Client: My target is an acyl carrier protein from Acidobacteriota, possibly just one domain of it.

Target sequence: MSNQELTERVRGIIAASQHLAPEKVTADSTFEELGIDSLDGINILFAVESEFNINIPDDAAQSIRSVRDVVDGIAKLLDQGQEGQAALRA

The binder is a nanobody, numbered sequentially along its chain rather than by an antibody scheme.

Starting sequence: QVQLVETGGGLVQPGGSLRLSCTASGFTSSSGIYTWYRQAPGKQRELVAVILGRYDETNYTDSVRGRFTISRDNTKNMVYLQMNSLKPEDTAVYYCNVGLRPSWGQGTQVTVSS

Structure prediction before any mutation:
């Protein structure tokens, strides 16, 4: 999956979740700019985990502040191999 | 594997209070994410309250803001939800969770009825 495709899918999830016009959610938009609070952020990240079938560590989740942070985090998890993360899920 | 047990539910009159407790057996982190969810009959489970342990930050859904307080005691692996000024619409099974991927237990029933 290309980084561009990943970015578009993440933008779509966030726009739908927060009822925002798609053009307002850019790759570099911050959660603060978009009015996304911590409770909204948890719901977004849960949707992201479901969409990409990944496990976001709690520390990483709490450091996310922007669309780019989400995309970079997903890309890193997918690149590191989900099978390693799944093997450690116990 | 984290196992979660919710307690403290019950039948209460409108305007009453309850304190829910969540005991986590297994590893928990002082910087973890702790949440309470609820599911009313015929509705989807909804996120009610969160603690972001890294920042000691709490937040709530609008329908409970000012009435509910989430807290934790890491020394006892406990998470709490203090519920004040309860309303009939708060009637639901309440669940706690650690992390983003929920591991749903039995929950604890809260019923607010006159």
């Amino acid at each position: 999956m290309s980084n561009q495709e990943l970015t578009e899918r993440v933008r779509g999830i966030i726009a739908a979740s927060q009822h925002l016009a798609p053009e307002k959610v850019t790759a570099d938009s911050t959660f603060e700019e978009l009015g996304i609070d911590s409770l909204d952020g948890i719901n977004i990240l849960f949707a992201v985990e479901s969409e990409f079938n990944i496990n976001i560590p709690d520390d990483a989740a709490q450091s996310i502040r922007s669309v780019r942070d989400v995309v970079d985090g997903i890309a890193k998890l997918l690149d590191q191999g989900q099978e390693g993360q799944a093997a450690l899920r116990a | 594997q984290v196992q979660l047990v919710e307690t403290g539910g019950g039948l209460v009159q409108p305007g009453g209070s309850l304190r829910l407790s969540c005991t986590a057996s297994g590893f928990t982190s002082s910087s973890g994410i702790y949440t309470w969810y609820r599911q009313a009959p015929g509705k989807q489970r909804e996120l009610v309250a969160v603690i972001l342990g890294r920042y000691d930050e709490t937040n709530y859904t609008d329908s409970v803001r000012g009435r509910f307080t989430i807290s934790r005691d890491n020394t006892k692996n406990m998470v709490y939800l203090q519920m004040n000024s309860l309303k009939p619409e708060d009637t639901a099974v309440y669940y706690c969770n650690v992390g983003l991927r929920p591991s749903w237990g039995q929950g604890t029933q809260v019923t607010v009825s006159s």

Where does it sit?

Consultant: On a patch of helices and loops, where the target's hydrophobic L39, I42, L45 and F46 lie alongside its acidic E49, D58 and D59 and polar Q62. Every structure and outcome here is computed, not measured.

Client: Each round alters the best design so far, the parent sequence. Would you expect N59→F with L100→H to destabilise the complex?

Consultant: Yes, it is likely destabilised severely. In the parent, CDR2's N59 hydrogen-bonds to target D37 and S38 and touches L39, while CDR3's L100 rests against target I42, L45, E49, I56 and A61. The variant has no reliable predicted placement, so neither substitution can be singled out.

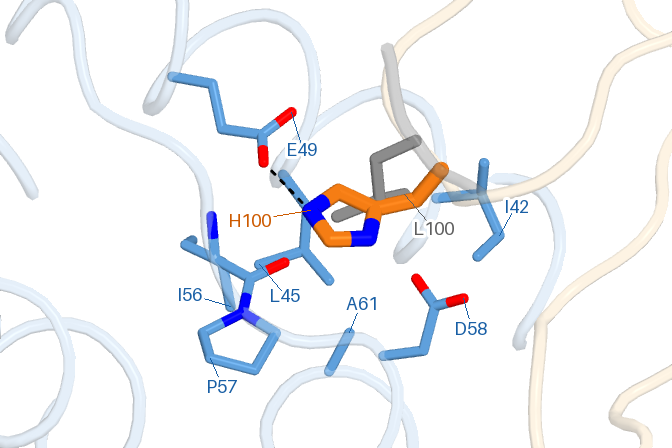
Binder L100→H near target I42, L45, E49, I56 and A61, with the old side chain gray, the new one orange and target residues blue. Only one of the repeated predictions is pictured each time, with dashes for its possible hydrogen bonds; the text goes by what most predictions agree on, which may be fewer bonds.

Client: Would the L52→E variant outcompete the parent sequence for the target?

Consultant: No, plausibly it would lose badly. CDR2's L52 lies against target Q62, and with glutamate the binding position becomes uncertain. A negative charge may be poorly suited to this close contact on an acidic surface.

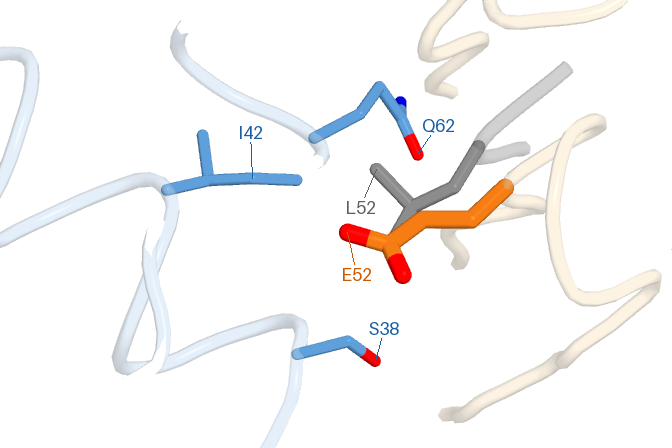
Binder L52→E with target S38, I42 and Q62.

Client: What happens to binding with G53→D?

Consultant: It probably stays level, so the parent stands. This CDR2 residue hydrogen-bonds to target Q62 through its backbone, which aspartate also does. In CDR1, S31 trades its bonds to target D59 and Q62 for one to D58, and I33 loses its backbone bond to D58.

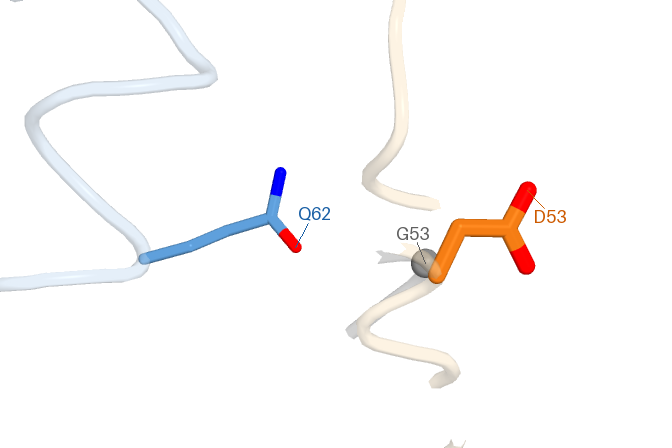
Binder G53→D beside target Q62.

Client: Would L100→R destabilise the complex?

Consultant: No, it is likely stabilised, and this becomes the parent sequence. Arginine keeps leucine's contacts with target I42, L45 and E49 and adds F46. It also forms salt bridges with target E49 and D58 and a hydrogen bond to the I56 backbone. Its hydrocarbon stem and charged tip seem to suit a hydrophobic patch edged with acids. The binder's framework Y37 gains contact with target F46, while its E57, R101 and P102 each lose a contact.

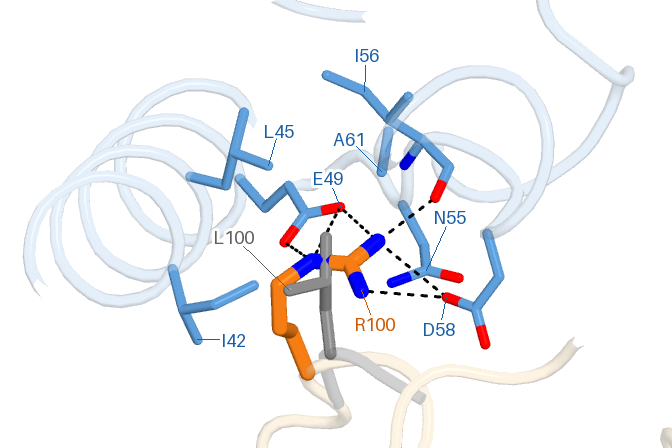
Binder L100→R among target I42, L45, E49, I56 and D58.

Client: Would S31→K with G53→T outcompete that new parent?

Consultant: No, plausibly it would lose. Lysine keeps serine's backbone bond to target Q62 but drops the hydrogen bond to D59, with no salt bridge in its place. Threonine makes a backbone bond to Q62, which glycine only grazes in this parent, but binder Y37 leaves target F46. Either loss could matter.

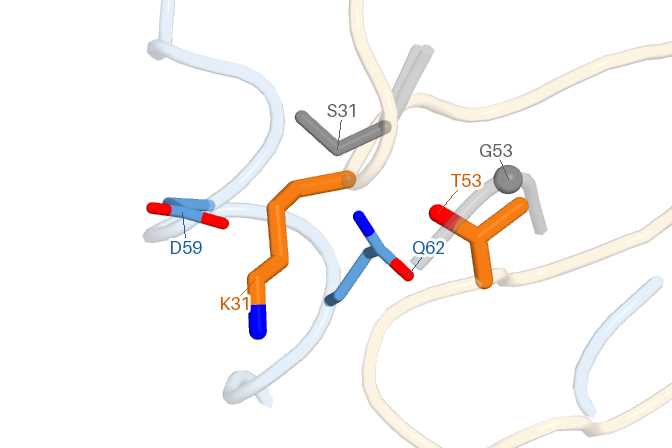
Binder S31→K and G53→T near target D59 and Q62.

Client: What happens to binding with G99→R and R100→Y?

Consultant: It probably deteriorates sharply. Binder G99 has a backbone bond to target N55. Arginine there instead takes over the salt bridges to target E49 and D58 and the bond to I56, while Y100 finds no lasting contact. The bridges alone seem insufficient without R100's cover of target I42, L45 and F46.

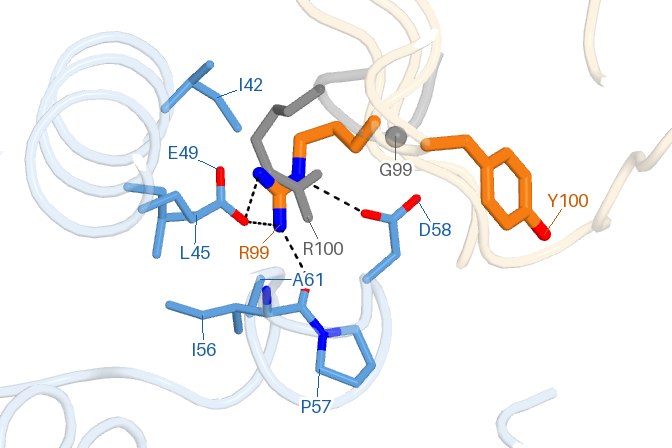
Binder R100→Y and G99→R near target I42, L45, E49 and D58, with the old binder laid onto the new pose.

Client: Do you expect S31→R with P102→R to destabilise the complex?

Consultant: No, it is likely stabilised, and both carry forward into the parent sequence. R31 turns serine's hydrogen bond with target D59 into a salt bridge and keeps the backbone bond to Q62. In CDR3, where proline has no stable contact, R102 lies against target F46 and hydrogen-bonds to N53 and the I54 backbone. Binder R54 and Y55 also gain hydrogen bonds. Arginine's reach may help at both positions, but the credit cannot be divided.

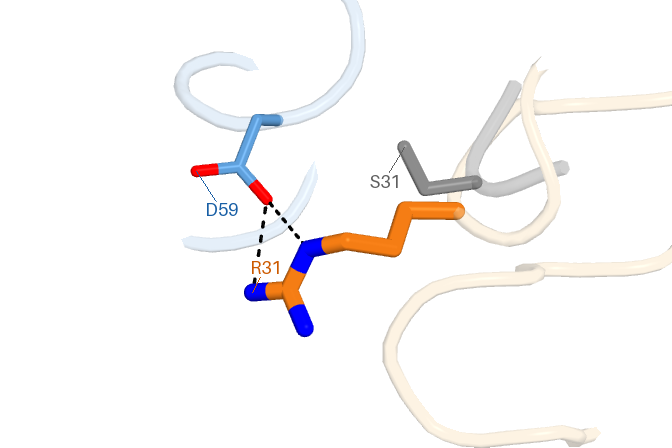
Binder S31→R beside target D59.

Client: Would G32→Y with R101→M outcompete this parent?

Consultant: No, plausibly it would lose by a wide margin. In CDR1, tyrosine only skims target D58 and Q62, as glycine does. In CDR3, methionine loses R101's faint touch on target F46. Binder I33, Y37 and Y55 lose contacts with target I42, F46 and Q62 respectively, suggesting a wider disturbance that this pair cannot pin on either substitution.

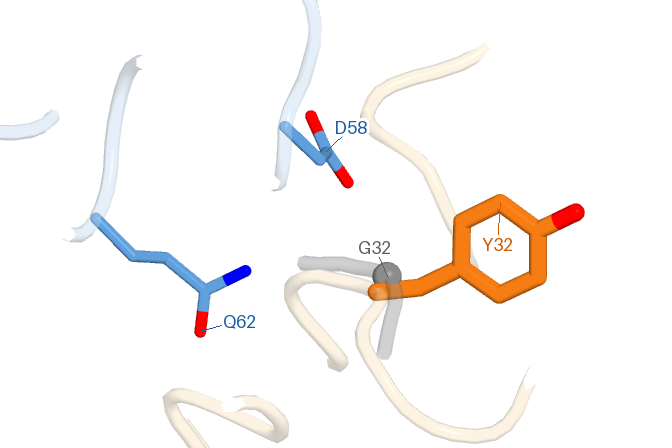
Binder G32→Y near target D58 and Q62.

Client: How does binding respond to G32→R with G53→F?

Consultant: It probably stays level, and neither is kept. R32 adds a salt bridge with target D58, and F53 spreads over D58, D59 and Q62 while keeping its backbone bond. But binder R31 and I33 lose contacts with target Q62, and binder R54 loses its bond to the D59 backbone, so gains and losses may cancel.

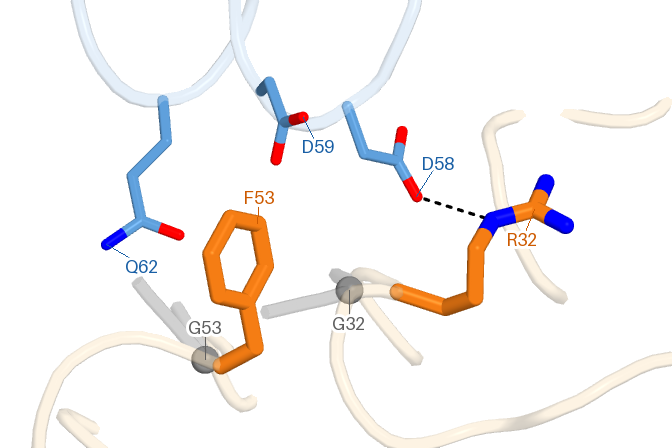
Binder G53→F and G32→R near target D58, D59 and Q62.

Client: Would L52→S with R100→K destabilise the complex?

Consultant: Yes, likely by a great deal. Serine gives up leucine's contact with target Q62. Lysine, though still positive, merely brushes target N55 and reproduces none of R100's contacts. Binder R101 picks up a salt bridge to target D58, but R31 loses its own to D59. Charge alone may not replace arginine's broad, hydrogen-bonding tip, though the serine could also be responsible.

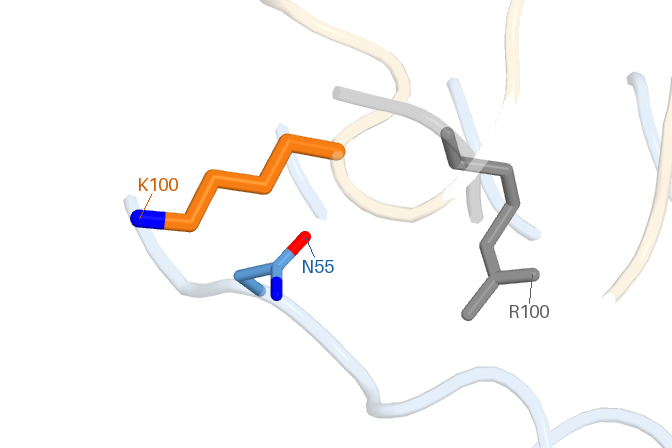
Binder R100→K near target N55, with the old binder laid onto the new pose.

Client: Would R31→N with Y55→K outcompete the parent sequence?

Consultant: Plausibly not; they look evenly matched, so the parent stays. Asparagine replaces the salt bridge to target D59 with a hydrogen bond and retains the backbone bond to Q62. In CDR2, lysine loses Y55's contact and hydrogen bond with target Q62. This suggests that a neutral partner for D59 can suffice and that the tyrosine is dispensable.

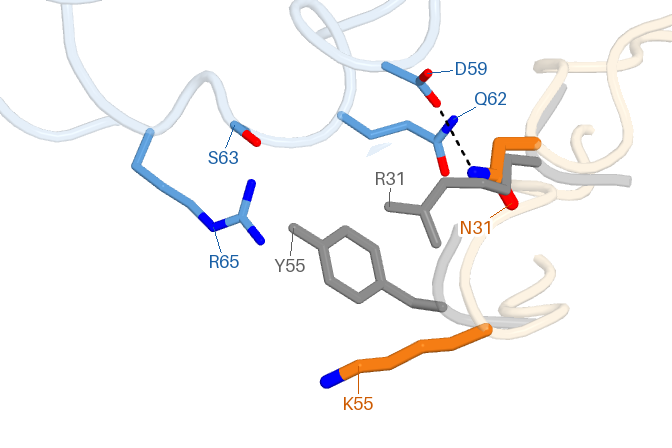
Binder R31→N and Y55→K near target D59, Q62, S63 and R65.

Client: What happens to binding with R31→L and V50→I?

Consultant: It probably deteriorates steeply. Leucine keeps the backbone bond to target Q62 but cannot pair with D59. In CDR2, isoleucine adds target I42 to valine's contact with L39, yet binder R54 and Y55 lose hydrogen bonds. Either the hydrophobic residue beside an acid or the extra bulk at binder position 50 could be the cause.

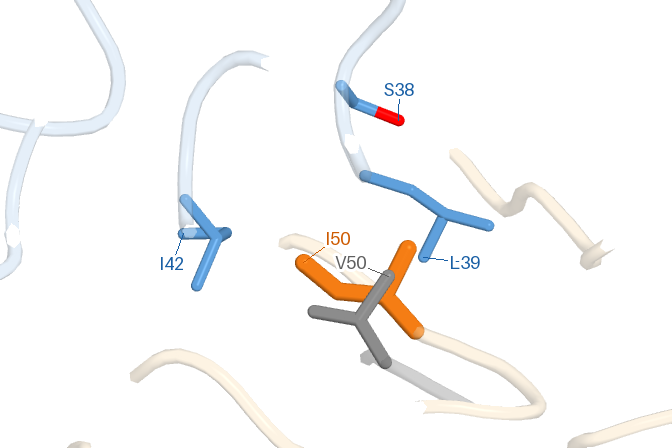
Binder V50→I near target S38, L39 and I42.

Client: Would G32→Y alone destabilise the complex?

Consultant: Yes, likely severely, so the earlier drop need not involve R101→M. Tyrosine again only skims target D58 and Q62. Binder R102 gains a bond to target N55, but R100 loses I42 and F46, and Y37 loses F46. Since arginine is tolerated here alongside F53, the rigid ring may be the problem rather than size, though its own contacts do not show why.

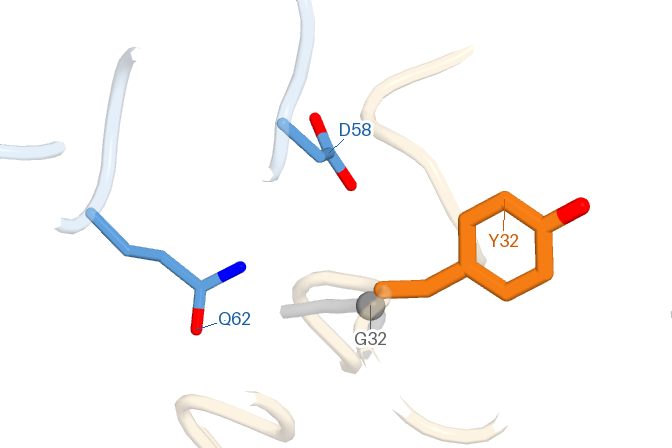
Binder G32→Y with target D58 and Q62.

Client: Would the I33→H variant outcompete the parent?

Consultant: No, plausibly it would fall far behind. Binder I33 nestles against target I42, D58 and Q62, with a backbone bond to D58. Histidine retains only I42, and binder L52, G53 and R54 each lose a contact too. The branched hydrophobic side chain may help seat both CDR1 and CDR2 in a way a polar ring cannot.

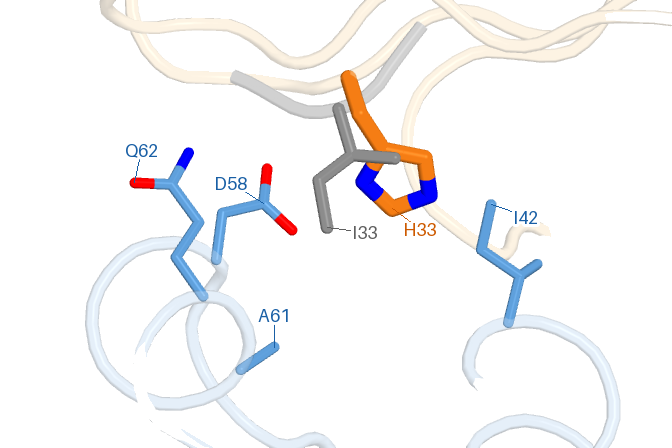
Binder I33→H among target I42, D58, A61 and Q62.

Client: What do G32→S and L52→I do to binding?

Consultant: It probably stays level, and neither is adopted. Serine, like glycine, hardly reaches target D58, while isoleucine preserves leucine's contact with Q62. Binder G53 and R54 lose some contacts, and R31 lies closer against target D59. A similar aliphatic side chain seems adequate at binder position 52.

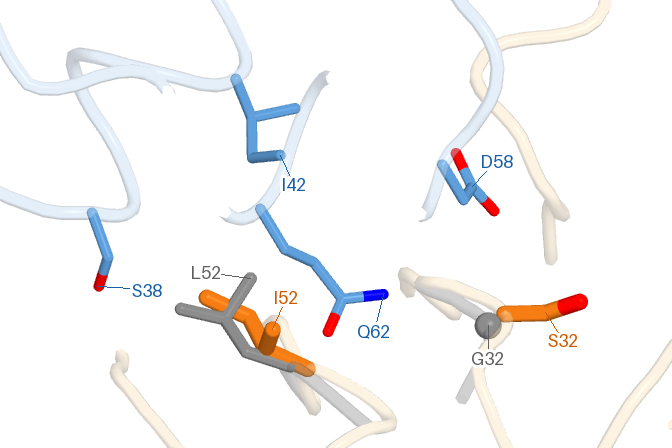
Binder L52→I and G32→S near target S38, I42, D58 and Q62.

Client: Would you expect R54→L to destabilise the complex?

Consultant: No, stability likely stays the same, and the parent stands. Leucine gives up this CDR2 arginine's salt bridge and hydrogen bond with target D59 and its bond to S63. It keeps the side-chain contact and backbone bond with target Q62, so the lost polar links appear to add little overall.

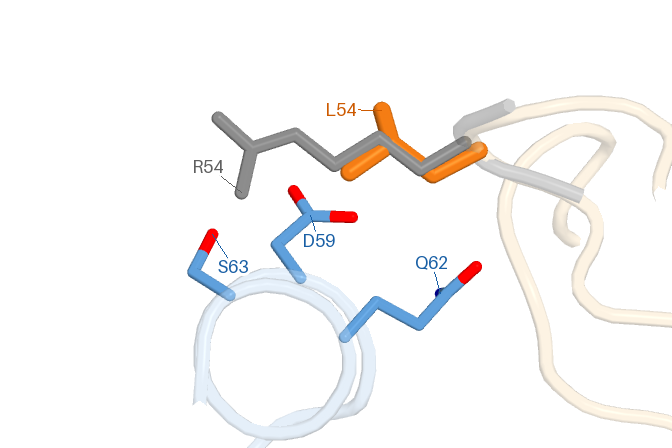
Binder R54→L near target D59, Q62 and S63.

Client: Which design comes out best overall?

Consultant: The one carrying S31→R, L100→R and P102→R. It is predicted to bind far better than the starting nanobody, with a confidently modelled interface.

Final sequence: QVQLVETGGGLVQPGGSLRLSCTASGFTSSRGIYTWYRQAPGKQRELVAVILGRYDETNYTDSVRGRFTISRDNTKNMVYLQMNSLKPEDTAVYYCNVGRRRSWGQGTQVTVSS

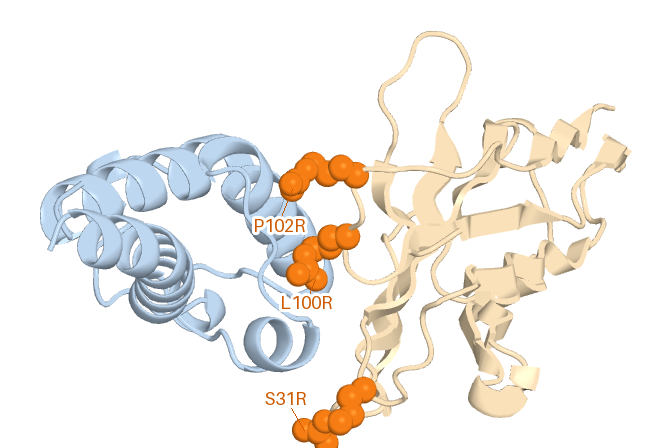
The final complex, with the target pale blue, the binder pale orange and side chains that differ from the start as orange spheres.

Client: What does this target want from a binder?

Consultant: The predictions favor hydrophobic contact combined with well-placed polar partners for its acids. The clearest case is arginine at binder position 100, covering target I42, L45 and F46 while bridging E49 and D58. They also favor isoleucine at binder position 33, leucine or isoleucine at 52 against target Q62, and a residue at 31 that bonds to target D59, such as arginine or asparagine. Binder R102, introduced together with R31, joins framework Y37 and W104 around target F46, while binder L47, V50 and N59 cover target L39.

Binder positions 53 to 55 look more forgiving, and extra contacts there need not improve predicted binding. The substitutions to avoid are tyrosine at 32, histidine at 33 and glutamate at 52, each damaging in the predictions on its own. Replacing R100, or losing position 31's bond to the target's acids, also looks risky, though that evidence comes from paired substitutions.